# Mutating a minibinder against a bacterial Pleckstrin homology domain-containing protein

Our target was a bacterial Pleckstrin homology domain-containing protein from Microbacteriaceae.

Target sequence: MASVDGPARTGCPVCAPQGDSRRRPPIREPIVMETAPITAWTLQNEIPIPDDVNQLLVEGEQAVAAFKTFRDSAIFTTKRLIVRDAQGVTGKKVEIYSLPYSAINMWSSENAGKLDLNAEVELWTRAGHIKIKLGRGADVRRLDSLIAWAVLHSH

Starting minibinder: NPYVQYSKKERRAFKRTARRQMRNARRNPGLSRKERRDLLRYWRDTLRELKEADEEAAAQAAAAGQ

Folding the sequences together gives this model.
Amino acid sequence: MASVDGPARTGCPVCAPQGDSRRRPPIREPIVMETAPITAWTLQNEIPIPDDVNQLLVEGEQAVAAFKTFRDSAIFTTKRLIVRDAQGVTGKKVEIYSLPYSAINMWSSENAGKLDLNAEVELWTRAGHIKIKLGRGADVRRLDSLIAWAVLHSH
Amino acid sequence: NPYVQYSKKERRAFKRTARRQMRNARRNPGLSRKERRDLLRYWRDTLRELKEADEEAAAQAAAAGQ
């Protein structure tokens, strides 16, 4: 049963910016909003979905795309983006990050509809700002389409 | 076509994944009928793109060998 009452979980009207920062009188020491991402991932070329991904999924969830990262992979599913990050020099531990699509408030893509070196996609989420850099072999149009599908169809 | 950049071997691996995911979608009791239909269409389209990429790569190789 899906009940969606508009974007109440995405974007907070009370938290909306109080005007444009360019229109506020400057303070002697400028107030710098923290814009640094809480994490950044680099997605390279798309790869076949690894065989071991199914063991991470819940009933009613299916993987739809995977991308190589420097240490492991990123997997788009029907419900979330999973980023697997091998830890340490030996790689004996793997951290698994899960970003539910319902947590994405807004995203932007540099050069939507064009291919460009060093293209980036940025996500503003309930957990904070996440930057996705596109490495060699990555297609920003493909990534933007996946995120659009994920956000618009997961609600 | 996003798959032309890959080798034929790599495109075969993508095809195996698509076929596996279609089986998973058919067997997943947590999917609604619409979700199952949409996922099957998604993977079928993926297989079509992979077949087209094979044909495009073969045509490029033939033209380069002239």

Every structure, and every verdict on whether binding rose, fell or held, was computed rather than measured.

## Y6N and N28K

Where Y6N and N28K were made, predicted affinity was roughly preserved. Both positions lay in binder loops. Tyr6 had rested against target Asn45 and hydrogen-bonded to the backbone of target Glu46, whereas Asn6 found no lasting partner. Asn28 had bonded to the target backbone at Gly60; the longer lysine bonded at Glu61 and lay against both residues. Binder Trp43 also gained a hydrogen bond to target Gln62, so gains may have offset losses. The starting sequence remained the working design.

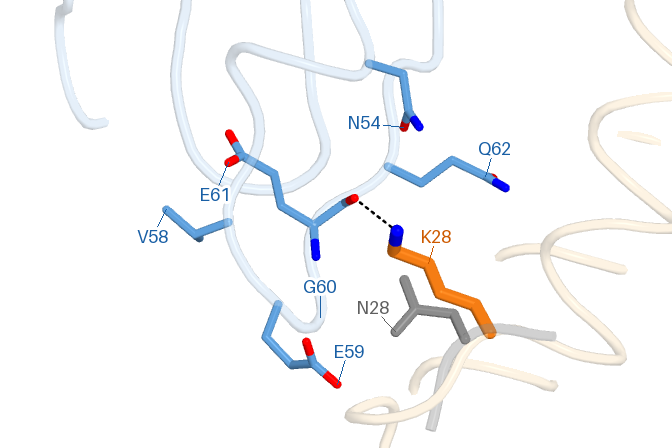
N28K beside target Gly60, Glu61 and Gln62, with the old side chain in gray, the new one in orange and target residues in blue. Throughout, dashed lines are the polar contacts of just the one model drawn; the discussion ignores those that don't recur across predictions.

## L31M and L39F

The L31M and L39F mutations severely compromised predicted affinity. The binder's loop residue Leu31 had sat against target Gly60, and Leu39, on helix 2, against target Gln62 and Thr78. The mutant could not be placed reliably on the target. Both replacements were still hydrophobic, so we might suspect shape, though we can't say at which site. Both leucines stayed.

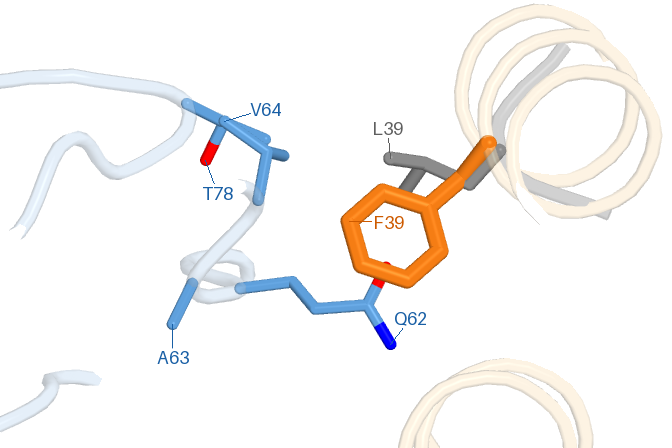
L39F laid onto the earlier design's pose, near target Gln62, Val64 and Thr78.

## Y6D and A13I

Y6D with A13I: a far worse binder, by prediction. No dependable complex emerged. Aspartate put a negative charge where binder Tyr6 had met target Glu46, inviting repulsion. On helix 1, isoleucine added bulk where Ala13 had only grazed target Pro48. Either could have hurt, and neither was kept.

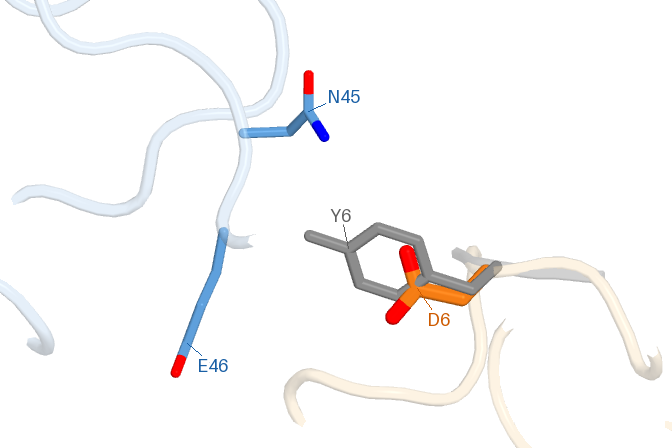
Y6D superimposed on the earlier design's pose, beside target Asn45 and Glu46.

## N1P and D45N

After N1P and D45N, the binder was predicted to bind tighter. At the tip of its opening loop, Asn1 had made no stable contact, while proline settled its rigid ring against target Glu46 and Arg142. Binder position 45, on helix 2, had no regular partner before or after losing its charge. It's tempting to credit proline, but the mutations arrived together. This mutant became the working design.

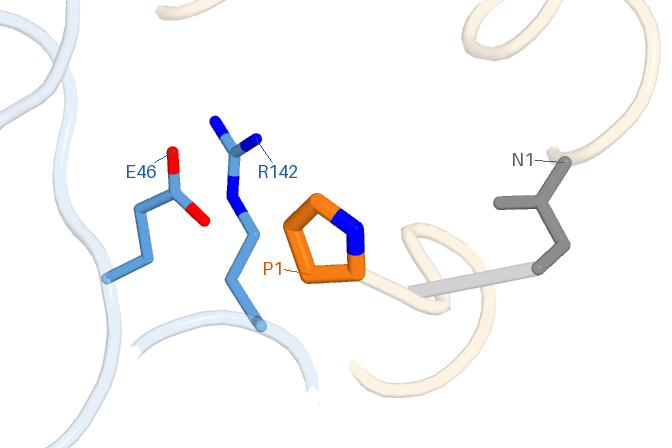
N1P near target Glu46 and Arg142, with the old binder laid onto the new pose.

## F14L and K34E

With F14L and K34E, the binder's modelled hold loosened sharply, and its position became uncertain. Phe14, on helix 1, had spread its ring across target Glu46, Ile47 and Pro48, a stretch that leucine may have been too small to cover. Lys34, on helix 2, had no persistent contact, although reversing its charge could also have mattered. The pair was dropped.

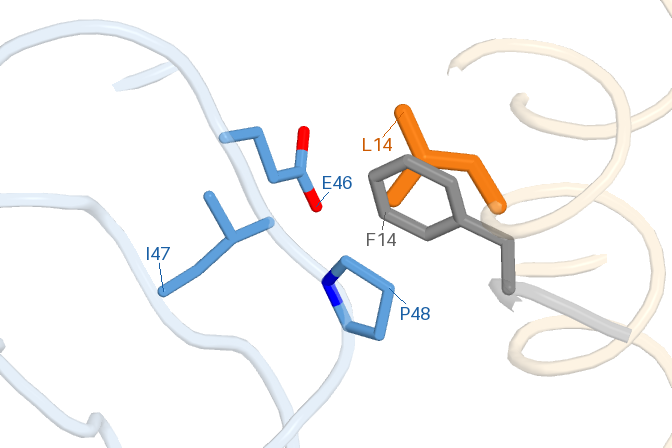
F14L alongside target Glu46, Ile47 and Pro48.

## Q5Y and L39E

Where Q5Y and L39E were made, predicted affinity fell steeply, and there was no trustworthy complex to inspect. Binder Gln5 had merely brushed target Gly137 from the opening loop. Binder Leu39 had nestled against target Gln62 and Thr78, and a glutamate there might have paid heavily for shedding water. The bulky tyrosine may have contributed too. The working design was unchanged.

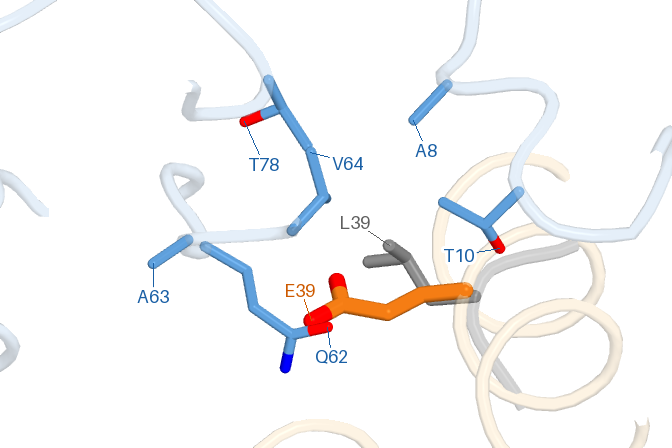
L39E laid onto the earlier design's pose, with target Gln62, Ala63, Val64 and Thr78.

## A25E and L31F

The A25E and L31F mutations badly undermined computed affinity. Ala25, on helix 1, had lightly touched target Gln62, and binder Leu31 had leaned on target Gly60. A new charge and a large ring were thus directed toward one acidic target loop. Repulsion or crowding seemed plausible, but the mutant had no reliable placement to confirm either, and it was set aside.

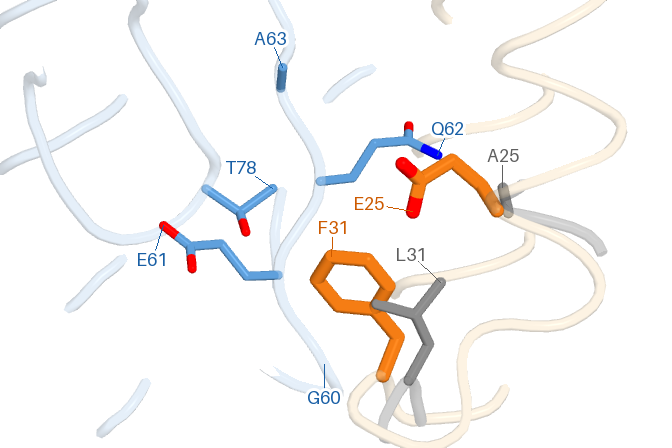
L31F and A25E overlaid on the earlier design's pose, near target Gly60, Glu61 and Gln62.

## N28Q and Y42R

N28Q with Y42R: a worse predicted binder. Binder Gln28 still touched target Gly60, with its hydrogen bond moved to the Glu61 backbone. Now consider Tyr42, on helix 2. It had packed against target Val64 and hydrogen-bonded to both that residue's backbone and target Arg142. Arginine gave all this up and lay against target Trp149, which seemed the likelier source of the loss. Neither mutation was carried forward.

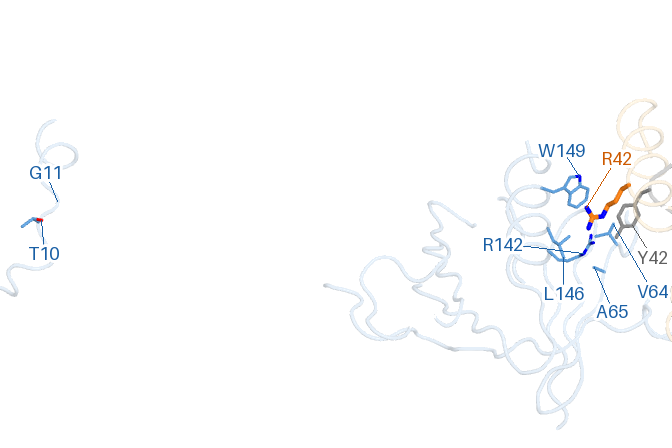
Y42R among target Val64, Arg142 and Trp149.

## Y6I and Q21L

After Y6I and Q21L, the binder was expected to bind much more loosely, and no convincing arrangement was found. Binder Tyr6 had bonded to the backbone of target Glu46. Gln21, on helix 1, had packed against target Ile49 and Gln62, bonded to Gln62 through its own backbone, and reached the target backbone at Ala63. Neither new side chain could form hydrogen bonds, a possible explanation. Both were discarded.

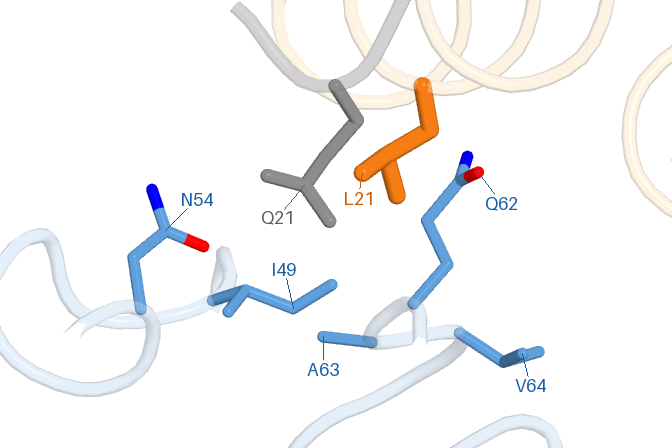
Q21L with target Ile49, Gln62 and Ala63.

## E10D and A25I

With E10D and A25I, the binder's predicted hold tightened. Both sat on helix 1, where position 10 had no lasting contact either way. Ala25 had scarcely reached target Gln62, but isoleucine packed against it, and binder Leu31 now did too. Remember that glutamine has a hydrocarbon stem, so a larger nonpolar neighbour may have filled a gap beside it. Both mutations entered the working design.

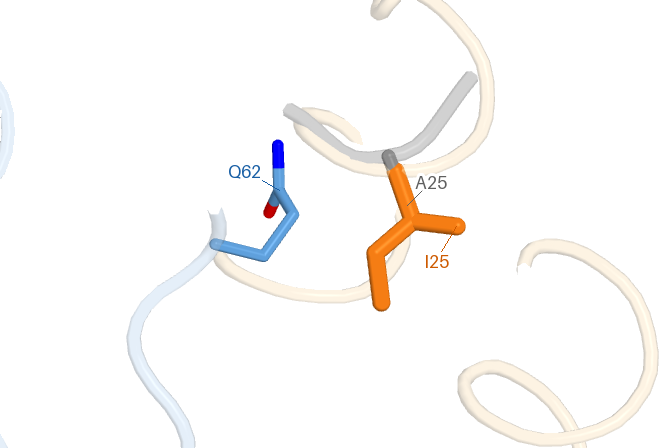
A25I next to target Gln62.

## I25A and Y42H

Where I25A and Y42H were made, computed affinity plunged, leaving no clear binding position. Returning to alanine removed the bulk that had met target Gln62. Histidine, shorter than tyrosine and without its hydroxyl, probably struggled to bridge the target's Val64 backbone and Arg142. The working design kept Ile25 and Tyr42.

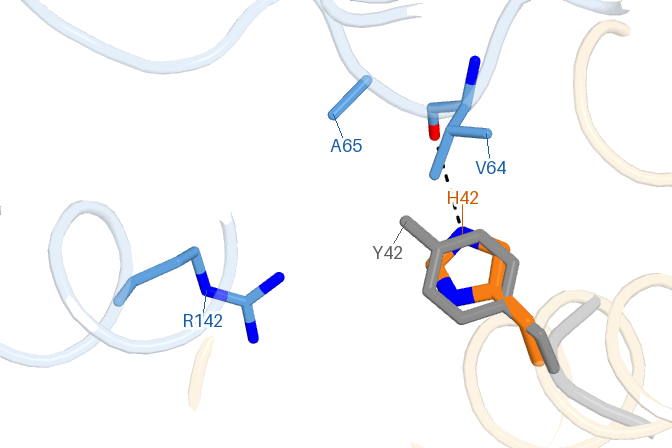
Y42H near target Val64, Ala65 and Arg142.

## Q21H and L39N

The Q21H and L39N mutations greatly weakened predicted affinity. Binder Gln21 had lain against target Ile49, and binder Leu39 against target Gln62 and Thr78. The mutant sat differently altogether: its His21 packed against target Trp107 and bonded to that backbone, while its Asn39 met target Leu152. New contacts, you see, need not mean progress, and these may simply have reflected a poorer fit at the original site. This mutant was dropped.

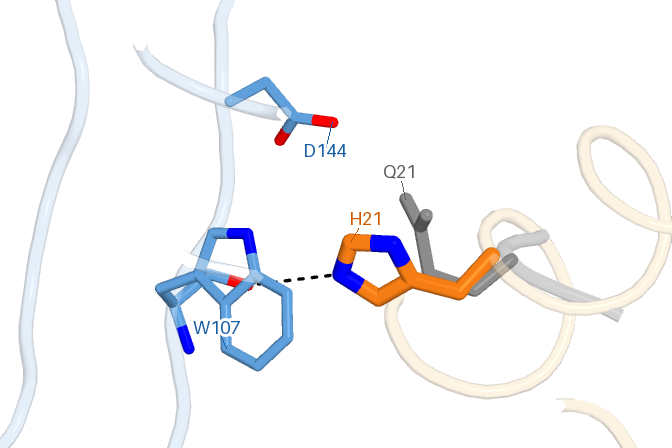
Q21H near target Trp107 and Asp144, with the old binder laid onto the new pose.

## Q5G and Y42H

Q5G with Y42H: a much poorer binder, as modelled. Glycine lost binder Gln5's faint touch on target Gly137 and may have made the loop floppier. Binder His42 still packed against target Val64, but tyrosine's hydrogen bonds were gone. Ile25 was present this time, which strengthened the case for those bonds without proving it. The working design stood.

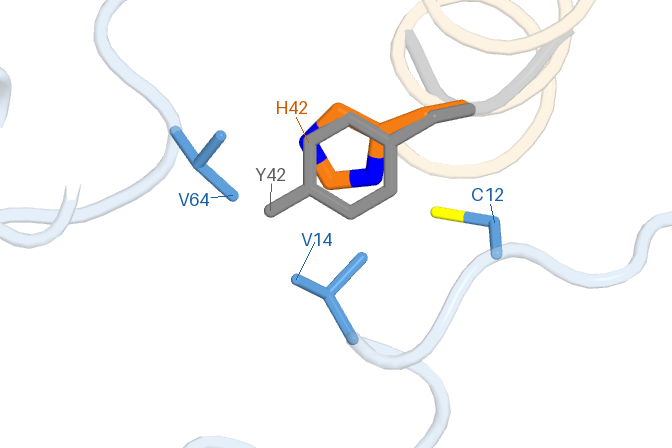
Y42H with target Cys12, Val14 and Val64, the old binder overlaid on the new pose.

## Y6F and I25T

After Y6F and I25T, the binder was predicted to bind far more weakly. Lacking a hydroxyl, its Phe6 only skimmed target Glu46, and the smaller, more polar Thr25 hardly reached target Gln62. Binder Gln21 gained a hydrogen bond to Gln62, while binder Arg20 lost its bond to the backbone of target Ile49. Since losing Tyr6 had once been tolerated, I'd lean toward position 25 as the cause. Neither mutation survived.

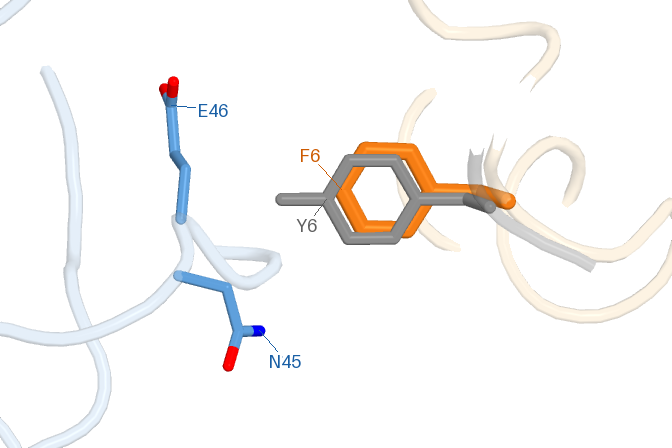
Y6F beside target Asn45 and Glu46.

## R20L and N28T

With R20L and N28T, the computed hold slackened greatly. Arg20, on helix 1, had formed a salt bridge with target Asp51 and a hydrogen bond to the backbone of target Ile49; leucine could offer neither. Binder Thr28 bonded to target Gln62 instead of the Gly60 backbone, and binder Leu31 lost its packing against Gln62. Either disruption may have been costly, and the pair was rejected.

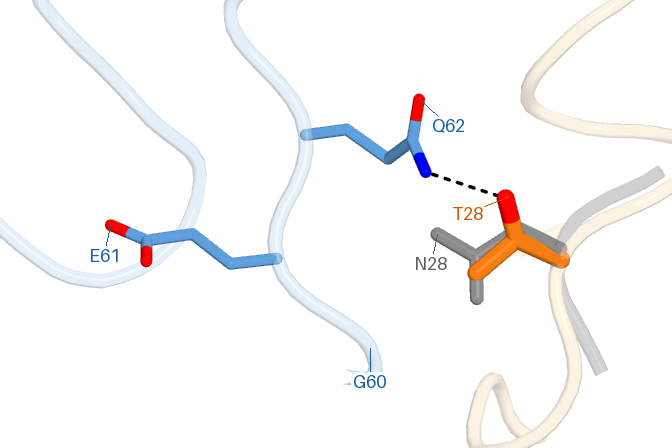
N28T alongside target Gly60, Glu61 and Gln62.

## Q5L and A13L

Where Q5L and A13L were made, predicted affinity dropped a long way, with no dependable placement. Binder Gln5 and Ala13 had only brushed target Gly137 and Pro48, respectively, so lost contacts explained little. Position 13 may have lacked room, since isoleucine there had also accompanied a steep decline. The working design stayed as it was.

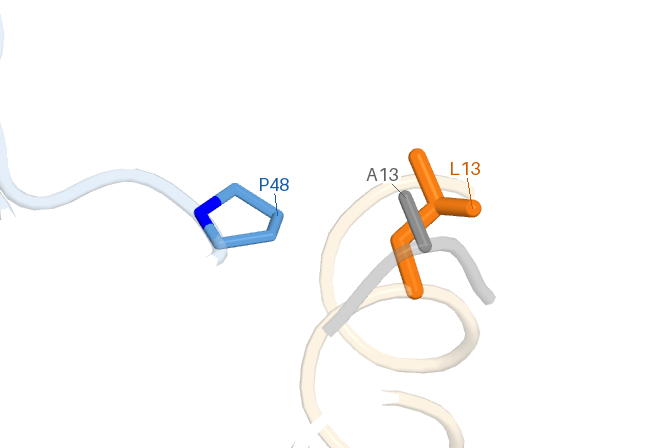
A13L next to target Pro48.

## Y3W and T17S

The Y3W and T17S mutations greatly boosted predicted affinity. Loop position 3 made no sustained target contact with either ring. On helix 1, Thr17 had packed against target Pro48 and Ile49; serine kept the Pro48 contact and hydrogen-bonded to the Ile49 backbone. Shedding a methyl group may have let the hydroxyl approach more favorably, although an indirect effect of tryptophan remained possible. Both joined the working design.

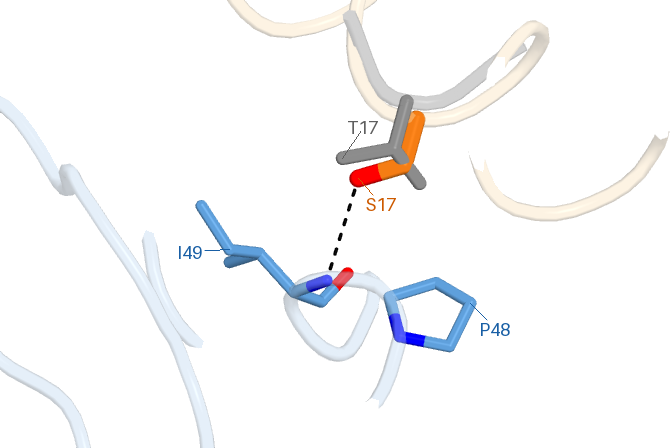
T17S with target Pro48 and Ile49.

## P1N and S17D

P1N with S17D: a far weaker predicted binder. Binder Pro1 by now only grazed target Asp139, and asparagine lost even that. Binder Asp17 retained serine's contacts with target Pro48 and the Ile49 backbone, so contacts hardly accounted for the drop. Perhaps a negative charge was unwelcome along a stretch carrying target Glu46 and Asp51. Pro1 and Ser17 stayed.

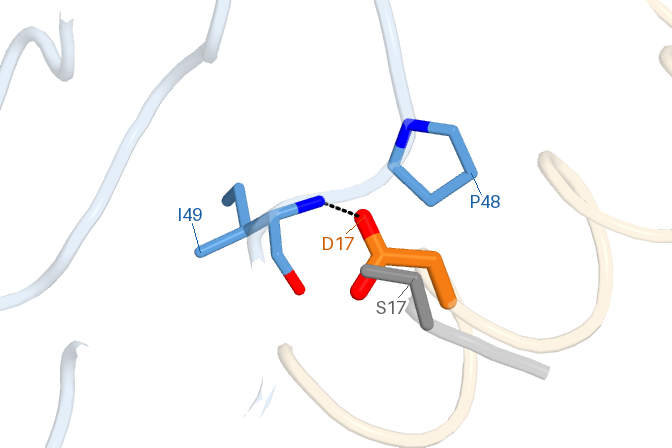
S17D beside target Pro48 and Ile49.

## R20N and W43L

After R20N and W43L, the binder was expected to bind far more loosely. Its short, neutral Asn20 lost arginine's links to target Ile49 and Asp51. Trp43, on helix 2, had spanned target Ile49 and Val64, whereas leucine just reached Val64. The binder shifted, and its Asn28 lost a backbone bond to target Glu61 while its Leu31 left Gly60 and Gln62. Binder Glu35, Asp38 and Leu39 picked up target His153, Trp149 and Val64, respectively, apparently without compensating. The mutant was set aside.

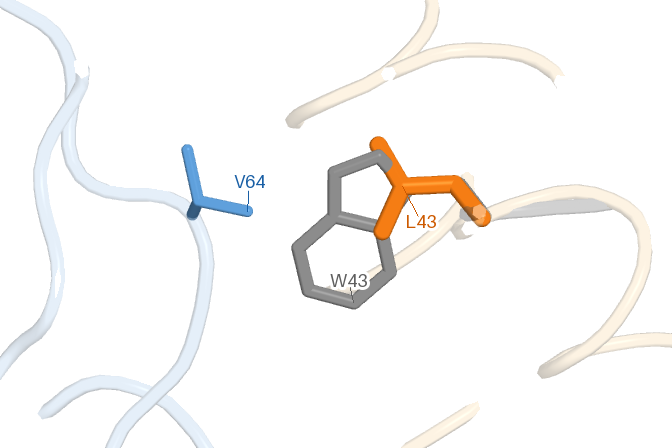
W43L near target Val64, with the old binder laid onto the new pose.

## The design carrying N1P, Y3W, E10D, T17S, A25I and D45N

So where did we end up? The best design combined these six mutations. It was predicted to bind far better than the starting sequence, and its interface was modelled with confidence.

Final sequence: PPWVQYSKKDRRAFKRSARRQMRNIRRNPGLSRKERRDLLRYWRNTLRELKEADEEAAAQAAAAGQ

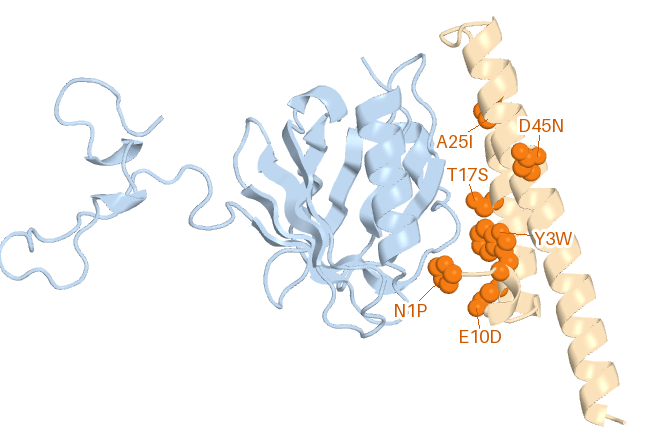
The whole final complex, with the target in pale blue, the binder in pale orange and side chains that differ from the start as orange spheres.

## What this target wanted from a binder

Every mutant carried a pair of mutations, so please take the lessons about single positions as inferences. Along the target loop from Glu46 to Asp51, the predictions favored a binder helix offering a broad aromatic ring at 14, a small neutral hydroxyl at 17, a long positive side chain at 20 and glutamine at 21. Binder Tyr6 added a backbone hydrogen bond, though asparagine was tolerated there alongside N28K.

Around target Gly60, Glu61 and Gln62, they favored branched aliphatic side chains, the binder's Ile25, Leu31 and Leu39, plus a donor at 28 able to reach the target backbone. At target Val64, they favored the binder's two large aromatics: Tyr42, which also hydrogen-bonded to target Arg142, and Trp43, which stretched across to target Ile49.

And what should we avoid? The predictions went against mutants with acidic residues at binder positions 6, 17, 25 or 39, extra bulk at 13, phenylalanine at 31 or 39, or smaller side chains at 14, 20, 25, 42 or 43. Overall, they favored snug nonpolar packing, hydrogen bonds to the target's exposed backbone and a salt bridge to its Asp51.